Student: The target is a HutD family protein from Acetobacteraceae: MSVALIPHASLAVIPWRNGAGRKADIATGPGWQVGYAWLDQDAPFSDYAGHDRIITLIDGRGFELRFPTHTLAVRQLHRPAAFDGGWPTQCRILGGPCMVLNAMTERARHTGGVRVIEAADMQGVDAADTEALFLVVLRGQLGVTAGGATVAAGPRDALRITGPATLTGDATLAVIRIAPA

The starting design is a 92-residue minibinder: NLAEIISLLIRFFPSDEFAFFIGSVLGLFRDIIGRSGKASKEERKEDKKTALFTILLFLKRASRSKRFSPKQRKEARKMIKKVRKELRKLRR

Modelled complex:
């Protein structure tokens, strides 16, 4: 089946080693991962040299990522922000705990992208065999139809797309595409 | 300037991989414009610096990526020079 539901209720939430946050993997593969993180306290991020990261605020008032050269402020819901995972990164929480969608790729192996769109603006989706494609429901309710069957997803559910599918419903989606470098 | 660099990005890099990036940069640019009468000079400088470093990150990746044409890779290298020039202006 070219559509696989990844219910948010099925995800294992694991604390970070430093206790400053929590994470839940949606999916992992060779040289990439997609998941949720909860930024509970100010803390440094782990060093992910050679990786590109894209982080999207999905709940909370926002945070700053402080790099040696500049500060990246993430204050707006559903706006993806990209940075180099190998940059020394200090996270400062602005107004209480935050939840983020994290996509991370080894840049030698993959290129990754995250878009936030309304499902109504997107009639269909497909993924090449060399790609990993995920839809994450940020708001609303989504139906995904493939092969005559419809899979329903609500807020914080994810779906993996491996073939042609059509979208129905009133939903805001994060579309995560991981492709060869 | 930043607006000119954003226009070049849109013209030469209209892919789905780029769409998230342009949205993030346009959001930062709109925040700069929307806060122009209320934001401090230092806040505007930091926002512009963030946008330029985000653009630089993309251009460095694009210049080496087989997913982009040789013409696109060459244009990315030219744009890196423009971005670095703008970043130097912000350090003065």
């Amino acid at each position: 089946m070219s559509v696989a539901l990844i219910p948010h209720a099925s995800l294992a939430v694991i604390p970070w080693r430093n206790g400053a946050g929590r994470k839940a993997d949606i999916a992992t593969g060779p040289g990439w991962q997609v998941g949720y993180a909860w930024l509970d306290q100010d803390a440094p991020f782990s060093d992910y040299a050679g990786h590109d990261r894209i982080i999207t605020l999905i709940d909370g008032r926002g945070f700053e990522l402080r790099f040696p050269t500049h500060t990246l402020a993430v204050r707006q819901l559903h706006r993806p922000a990209a940075f180099d995972g190998g940059w020394p990164t200090q996270c400062r929480i602005l107004g209480g705990p935050c939840m983020v969608l994290n996509a991370m790729t080894e840049r030698a192996r993959h290129t990754g992208g995250v878009r936030v769109i309304e499902a109504a603006d997107m009639q269909g989706v497909d993924a090449a065999d060399t790609e990993a494609l995920f839809l994450v429901v940020l708001r609303g309710q989504l139906g995904v139809t493939a092969g005559g069957a419809t899979v329903a997803a609500g807020p914080r559910d994810a779906l993996r797309i491996t073939g042609p599918a059509t979208l129905t419903g009133d939903a805001t989606l994060a579309v995560i595409r991981i492709a060869p470098a | 300037n930043l607006a000119e660099i954003i226009s070049l990005l849109i013209r030469f890099f209209p892919s789905d991989e780029f769409a998230f990036f342009i949205g993030s940069v346009l959001g930062l640019f709109r925040d700069i414009i929307g806060r122009s009468g209320k934001a401090s000079k230092e806040e505007r400088k930091e926002d512009k610096k963030t946008a330029l470093f985000t653009i630089l990150l993309f251009l460095k990746r694009a210049s080496r990526s087989k997913r982009f044409s040789p013409k696109q890779r060459k244009e990315a290298r030219k744009m890196i020079k423009k971005v670095r020039k703008e970043l130097r202006k912000l350090r003065r």

What is the site like?

Tutor: It is mostly strands with adjoining loops, mixing nonpolar residues such as Leu72, Ala82 and Val114 with charged ones such as Asp52, Arg79 and Arg115. The binder meets it mainly with helices 2 and 3. All structures and binding effects here are computed, not measured.

Student: Does the binder's Leu28→Asn/Phe53→Asn variant gain or lose affinity?

Tutor: It loses heavily in the prediction. Leu28 only grazes target Arg79, while Phe53 rests against target Thr69 and His70. With both made small and polar, no reliable placement emerges. Lost nonpolar surface may be responsible, but the substitutions cannot be judged separately.

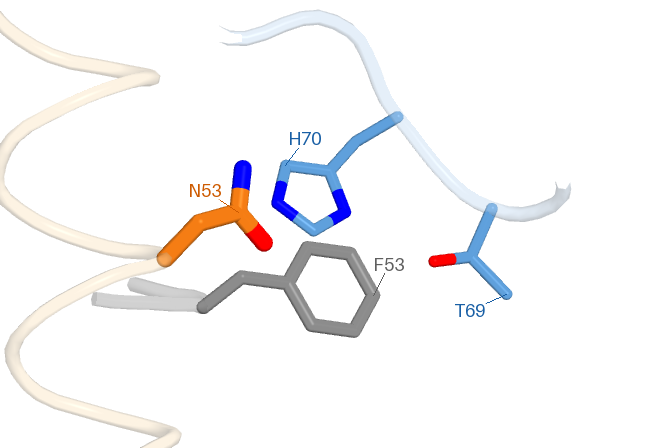
Phe53→Asn beside Thr69 and His70, with the old side chain gray, the new one orange and target residues blue. In every panel, a dashed line is a polar contact in that particular model; the text counts only contacts that most of the models share.

Student: Arg64→Glu: keep or toss?

Tutor: Either; predicted binding is about the same, so the starting design stays the incumbent. Neither side chain at this helix 3 position steadily touches the target, which probably explains why reversing the charge is tolerated.

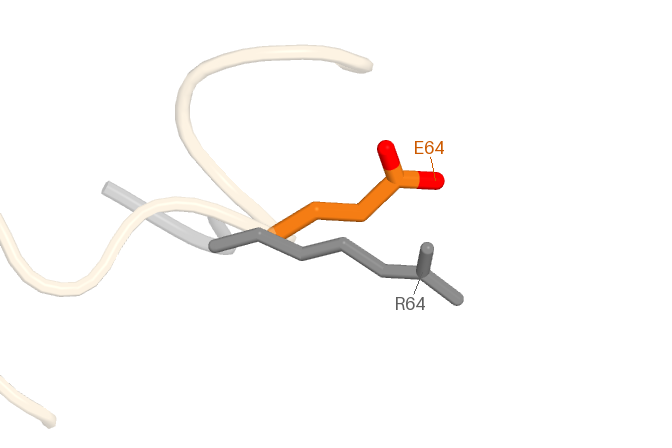
Arg64→Glu, with no target residue near enough to draw.

Student: Evaluate Phe20→Met: better, worse or equivalent?

Tutor: A much worse binder, as modelled. Phe20, on helix 2, lies against target Val114 and Arg115, and the variant has no dependable pose. Methionine is also nonpolar, but a flexible chain may be a poor substitute for a flat ring.

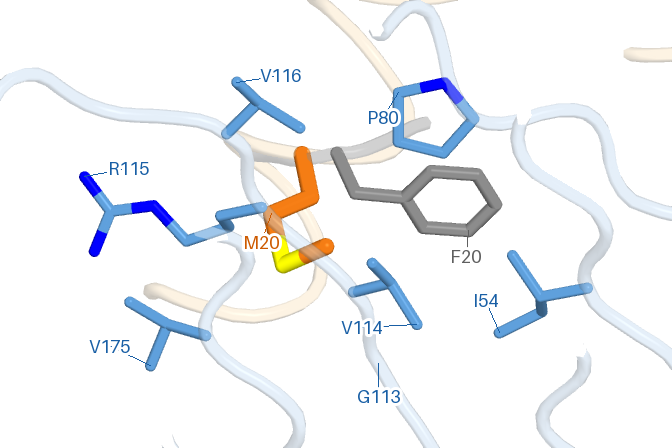
Phe20→Met laid onto the earlier pose, near target Val114 and Arg115.

Student: Does Phe20→Leu/Asp31→Glu gain or lose affinity?

Tutor: Predicted affinity drops sharply, and the placement becomes uncertain. The ring goes again, and Asp31, which forms a salt bridge with target Arg79, is lengthened. Ring loss would fit the methionine result, though either substitution could contribute.

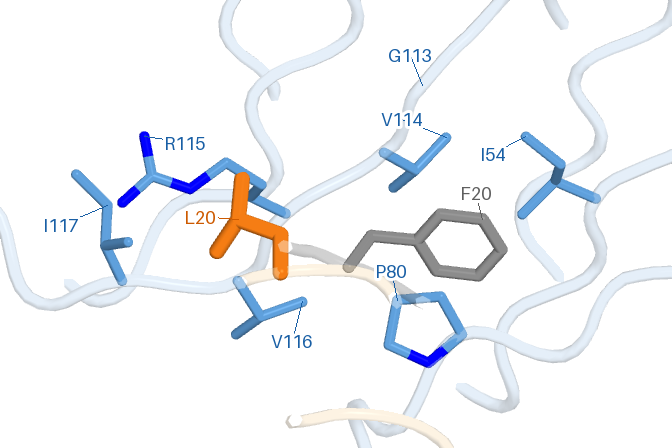
Phe20→Leu laid onto the earlier pose, near target Val114 and Arg115.

Student: Keep or toss Arg61→Phe?

Tutor: Toss; computed binding is far worse. Arg61, on helix 3, forms salt bridges with target Asp52 and Asp84, despite lying near the like-charged Arg107. Phenylalanine cannot pair with those acids, which may be why no convincing pose remains.

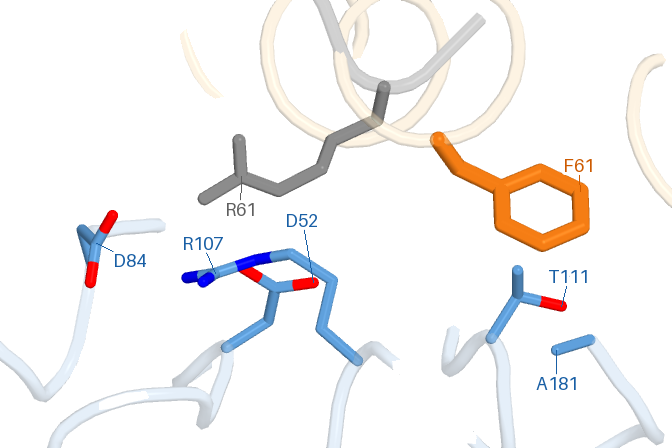
Arg61→Phe among target Asp52, Asp84 and Arg107.

Student: How does Lys49→His compare?

Tutor: It is predicted to bind far worse, with no settled placement. Lys49 reaches from helix 3 to hydrogen-bond with the backbone of target Thr69 and lean on His70. Histidine, shorter and mostly neutral, may be unable to do the same.

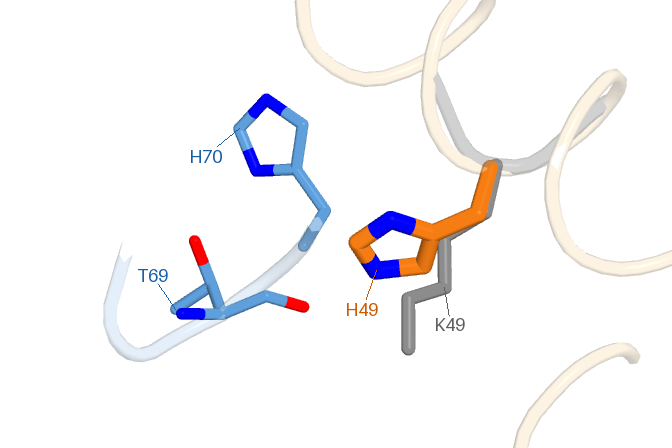
Lys49→His laid onto the earlier pose, beside target Thr69 and His70.

Student: Does affinity rise or fall with Phe53→Gln/Arg61→Tyr?

Tutor: It falls steeply in the prediction, and the pose is unresolved. The binder gives up both its ring against target His70 and its charge beside Asp52 and Asp84. Either loss might be enough.

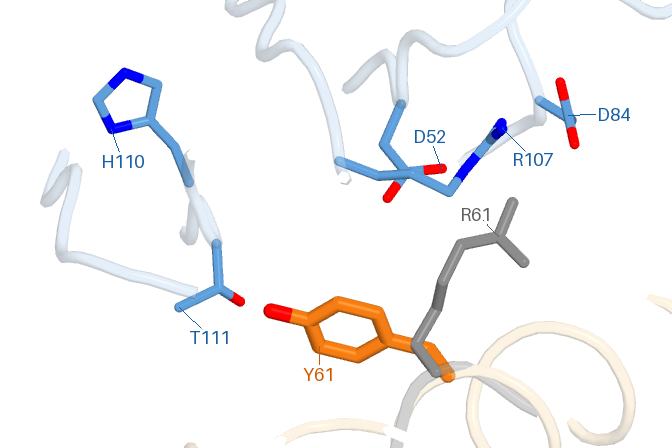
Arg61→Tyr laid onto the earlier pose, near target Asp52, Asp84 and Arg107.

Student: And Arg61→Lys, keep or toss?

Tutor: Toss; modelled binding is much weaker, with no trustworthy pose. Lysine keeps the positive charge, so charge alone seems insufficient. Arginine's longer reach and broad hydrogen-bonding tip may be what suit the target's acids.

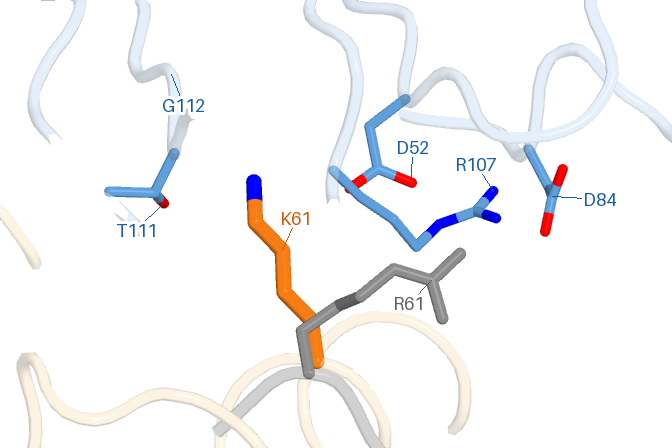
Arg61→Lys laid onto the earlier pose, near target Asp52, Asp84 and Arg107.

Student: Is Asp31→Thr better, worse or equivalent?

Tutor: Worse by prediction, though less drastically. Neutral threonine cannot replace the salt bridge from helix 2 to target Arg79, a plausible reason that the placement becomes doubtful.

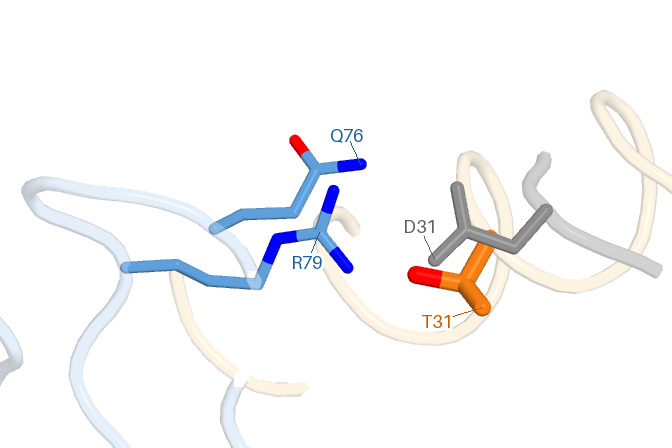
Asp31→Thr laid onto the earlier pose, near target Gln76 and Arg79.

Student: Does Leu57→Lys gain or lose affinity?

Tutor: It is expected to lose a great deal, and no clear pose emerges. Leu57, on helix 3, nestles against target Ala82 and Phe83. Burying a charge on that nonpolar patch is probably costly.

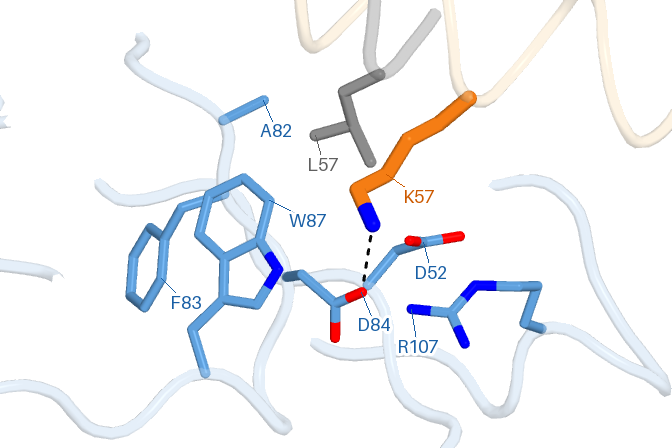
Leu57→Lys near target Ala82, Phe83 and Trp87.

Student: Gly23→Gln/Gly27→Asp: keep or toss?

Tutor: Keep; predicted binding improves greatly, making this the incumbent. Gly23 has no steady contact, and Gly27 makes a backbone hydrogen bond to target Arg79. Now the pose shifts: Gln23 lies against target Arg115, and Asp27 forms a salt bridge with it. Binder Phe20 also reaches Val175, Leu28 meets Arg79 and Arg35 meets Gln76, while Phe53 leaves Thr69. Engaging Arg115 plausibly helps, and replacing glycines may steady helix 2, but the credit belongs to the pair.

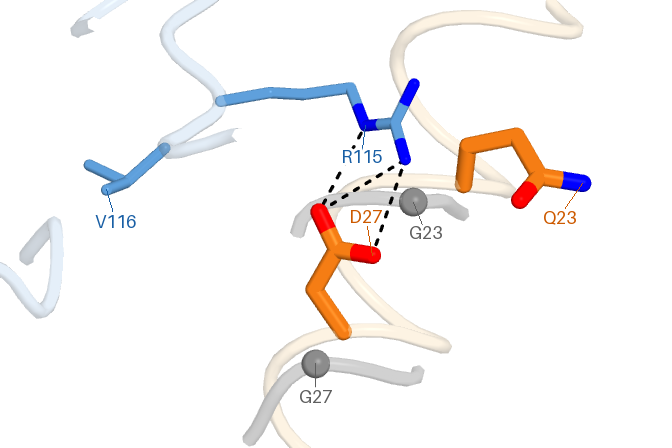
Gly23→Gln/Gly27→Asp near target Arg115 and Val116, with the old binder laid onto the new pose.

Student: Evaluate Thr54→Ser against that incumbent.

Tutor: A better binder in the prediction, and it is carried forward. Both side chains only brush target Ala82. However, binder Thr50 now contacts Ala81, and Phe53 gains Phe67 and Leu72, while Arg61 loses its bridge to Asp84 and moves away from Arg107. Removing a methyl group may let helix 3 settle more snugly.

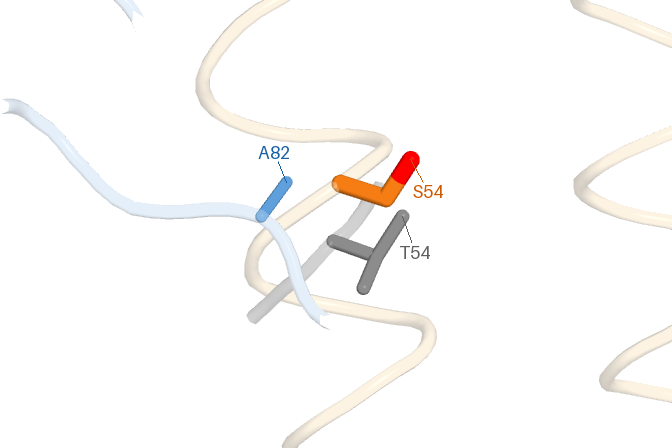
Thr54→Ser beside target Ala82.

Student: Does Phe18→Ala gain or lose affinity?

Tutor: It gains, as computed, and becomes the incumbent. Neither residue at this helix 2 position has a steady target contact. The binder's loop residue Arg67 newly touches target Pro180, but the contacts do not explain how that follows.

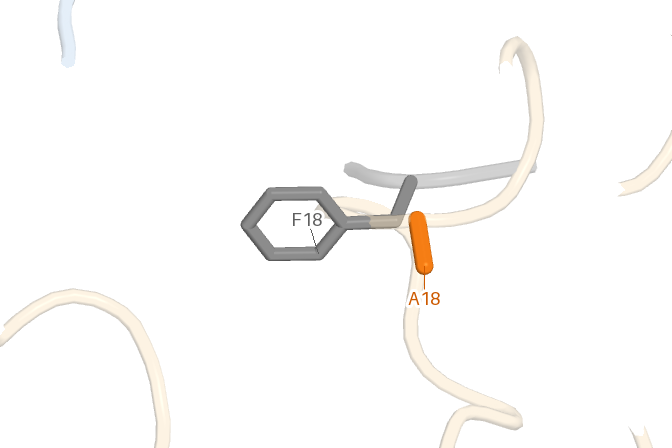
Phe18→Ala, with no target residue near enough to draw.

Student: Keep or toss Arg44→Leu?

Tutor: Toss; predicted binding is far worse. Neither side chain steadily touches the target, yet further along helix 3, Glu46 loses a salt bridge with target Arg75, Lys49 its hydrogen bond to the Thr71 backbone, and Phe53 its contact with Phe67. Arg44 may help position the helix indirectly.

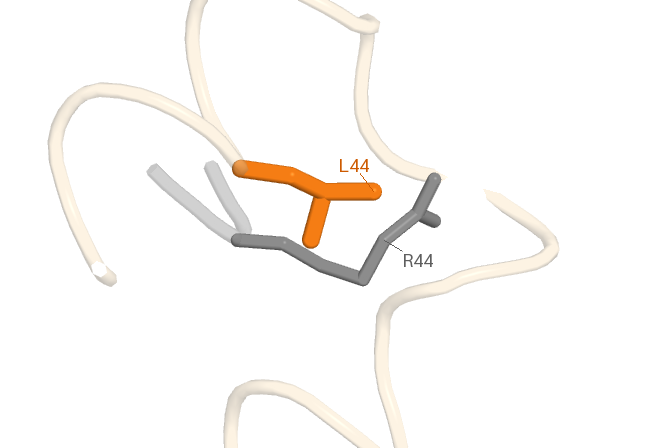
Arg44→Leu, with no target residue near enough to draw.

Student: Is Phe53→Arg better, worse or equivalent?

Tutor: Much worse, as modelled, with no reliable pose. In the incumbent, Phe53 sits among target Phe67, His70, Leu72 and Trp87. That largely nonpolar, aromatic setting likely prefers a ring to a charge, which fits the asparagine and glutamine variants too.

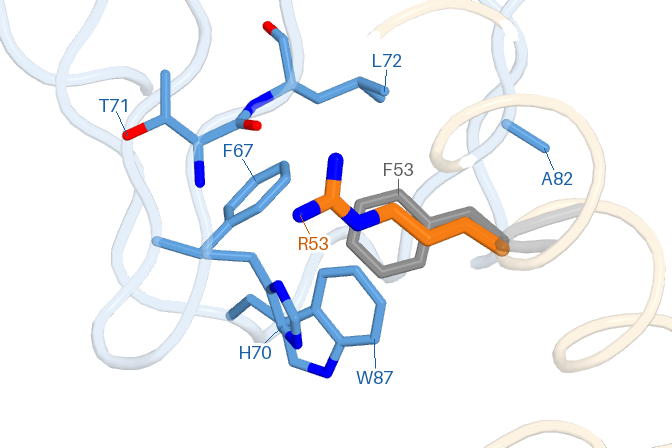
Phe53→Arg laid onto the earlier pose, among target Phe67, His70, Leu72 and Trp87.

Student: Does Ser24→Gly/Asp31→Asn gain or lose affinity?

Tutor: It suffers a large predicted loss. Ser24 touches target Arg115 and Asp31 pairs with Arg79; the variant adopts a different pose where neither replacement holds a contact. Losing the charge echoes Asp31→Thr, though glycine may also loosen the helix.

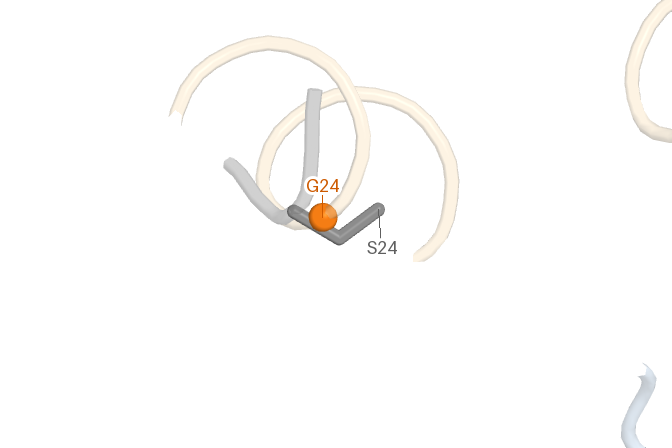
Ser24→Gly with the old binder laid onto the new pose and no target residue near enough to draw.

Student: Phe53→Arg/Arg88→Lys: keep or toss?

Tutor: Toss; computed binding is far worse and the placement uncertain. Arg88, on helix 4, has no steady target contact. Phe53→Arg alone already gives a large predicted loss, and this conservative addition does not rescue it.

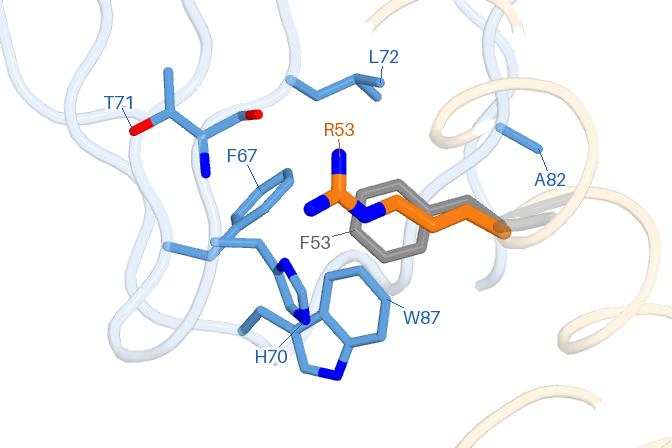
Phe53→Arg laid onto the earlier pose, near target Phe67, His70, Leu72 and Trp87.

Student: Which design comes out best overall?

Tutor: The one carrying Phe18→Ala/Gly23→Gln/Gly27→Asp/Thr54→Ser. It is predicted to bind far better than the start, with a confidently modelled interface: NLAEIISLLIRFFPSDEAAFFIQSVLDLFRDIIGRSGKASKEERKEDKKTALFSILLFLKRASRSKRFSPKQRKEARKMIKKVRKELRKLRR

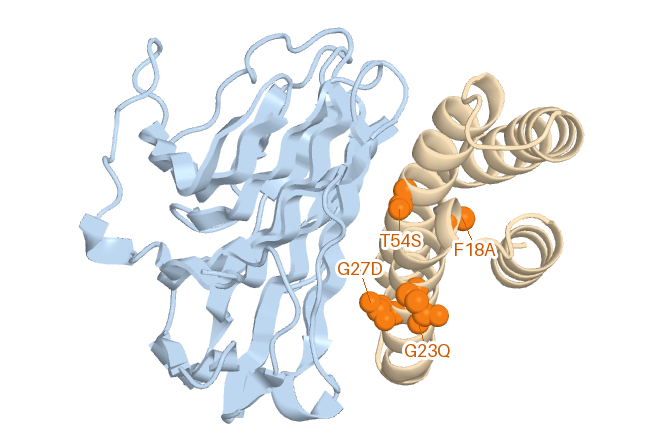
The final complex, with the target pale blue, the binder pale orange and side chains that differ from the start as orange spheres.

Student: So what does this target want from a binder?

Tutor: The predictions favor nonpolar anchors flanked by well-matched polar groups. The anchors are binder Phe20, over target Val114, Arg115 and Val175; Phe53, among Phe67, His70, Leu72 and Trp87; and Leu57, against Ala82 and Phe83.

On helix 2, they favor acids facing the target's arginines: Asp31 for Arg79, and Asp27 together with Gln23 for Arg115. On helix 3, they favor a small serine at 54, a long lysine at 49 to reach the target backbone, and arginine at 61. That arginine ends up hydrogen-bonding to target Thr111, and its replacements are assessed only in the starting design.

They argue against putting charges in place of the anchors, trading away the aromatic rings or neutralizing Asp31, and against assuming that similar side chains are interchangeable. Even positions without target contacts need care: the predictions favor alanine at 18 and arginine over leucine at 44.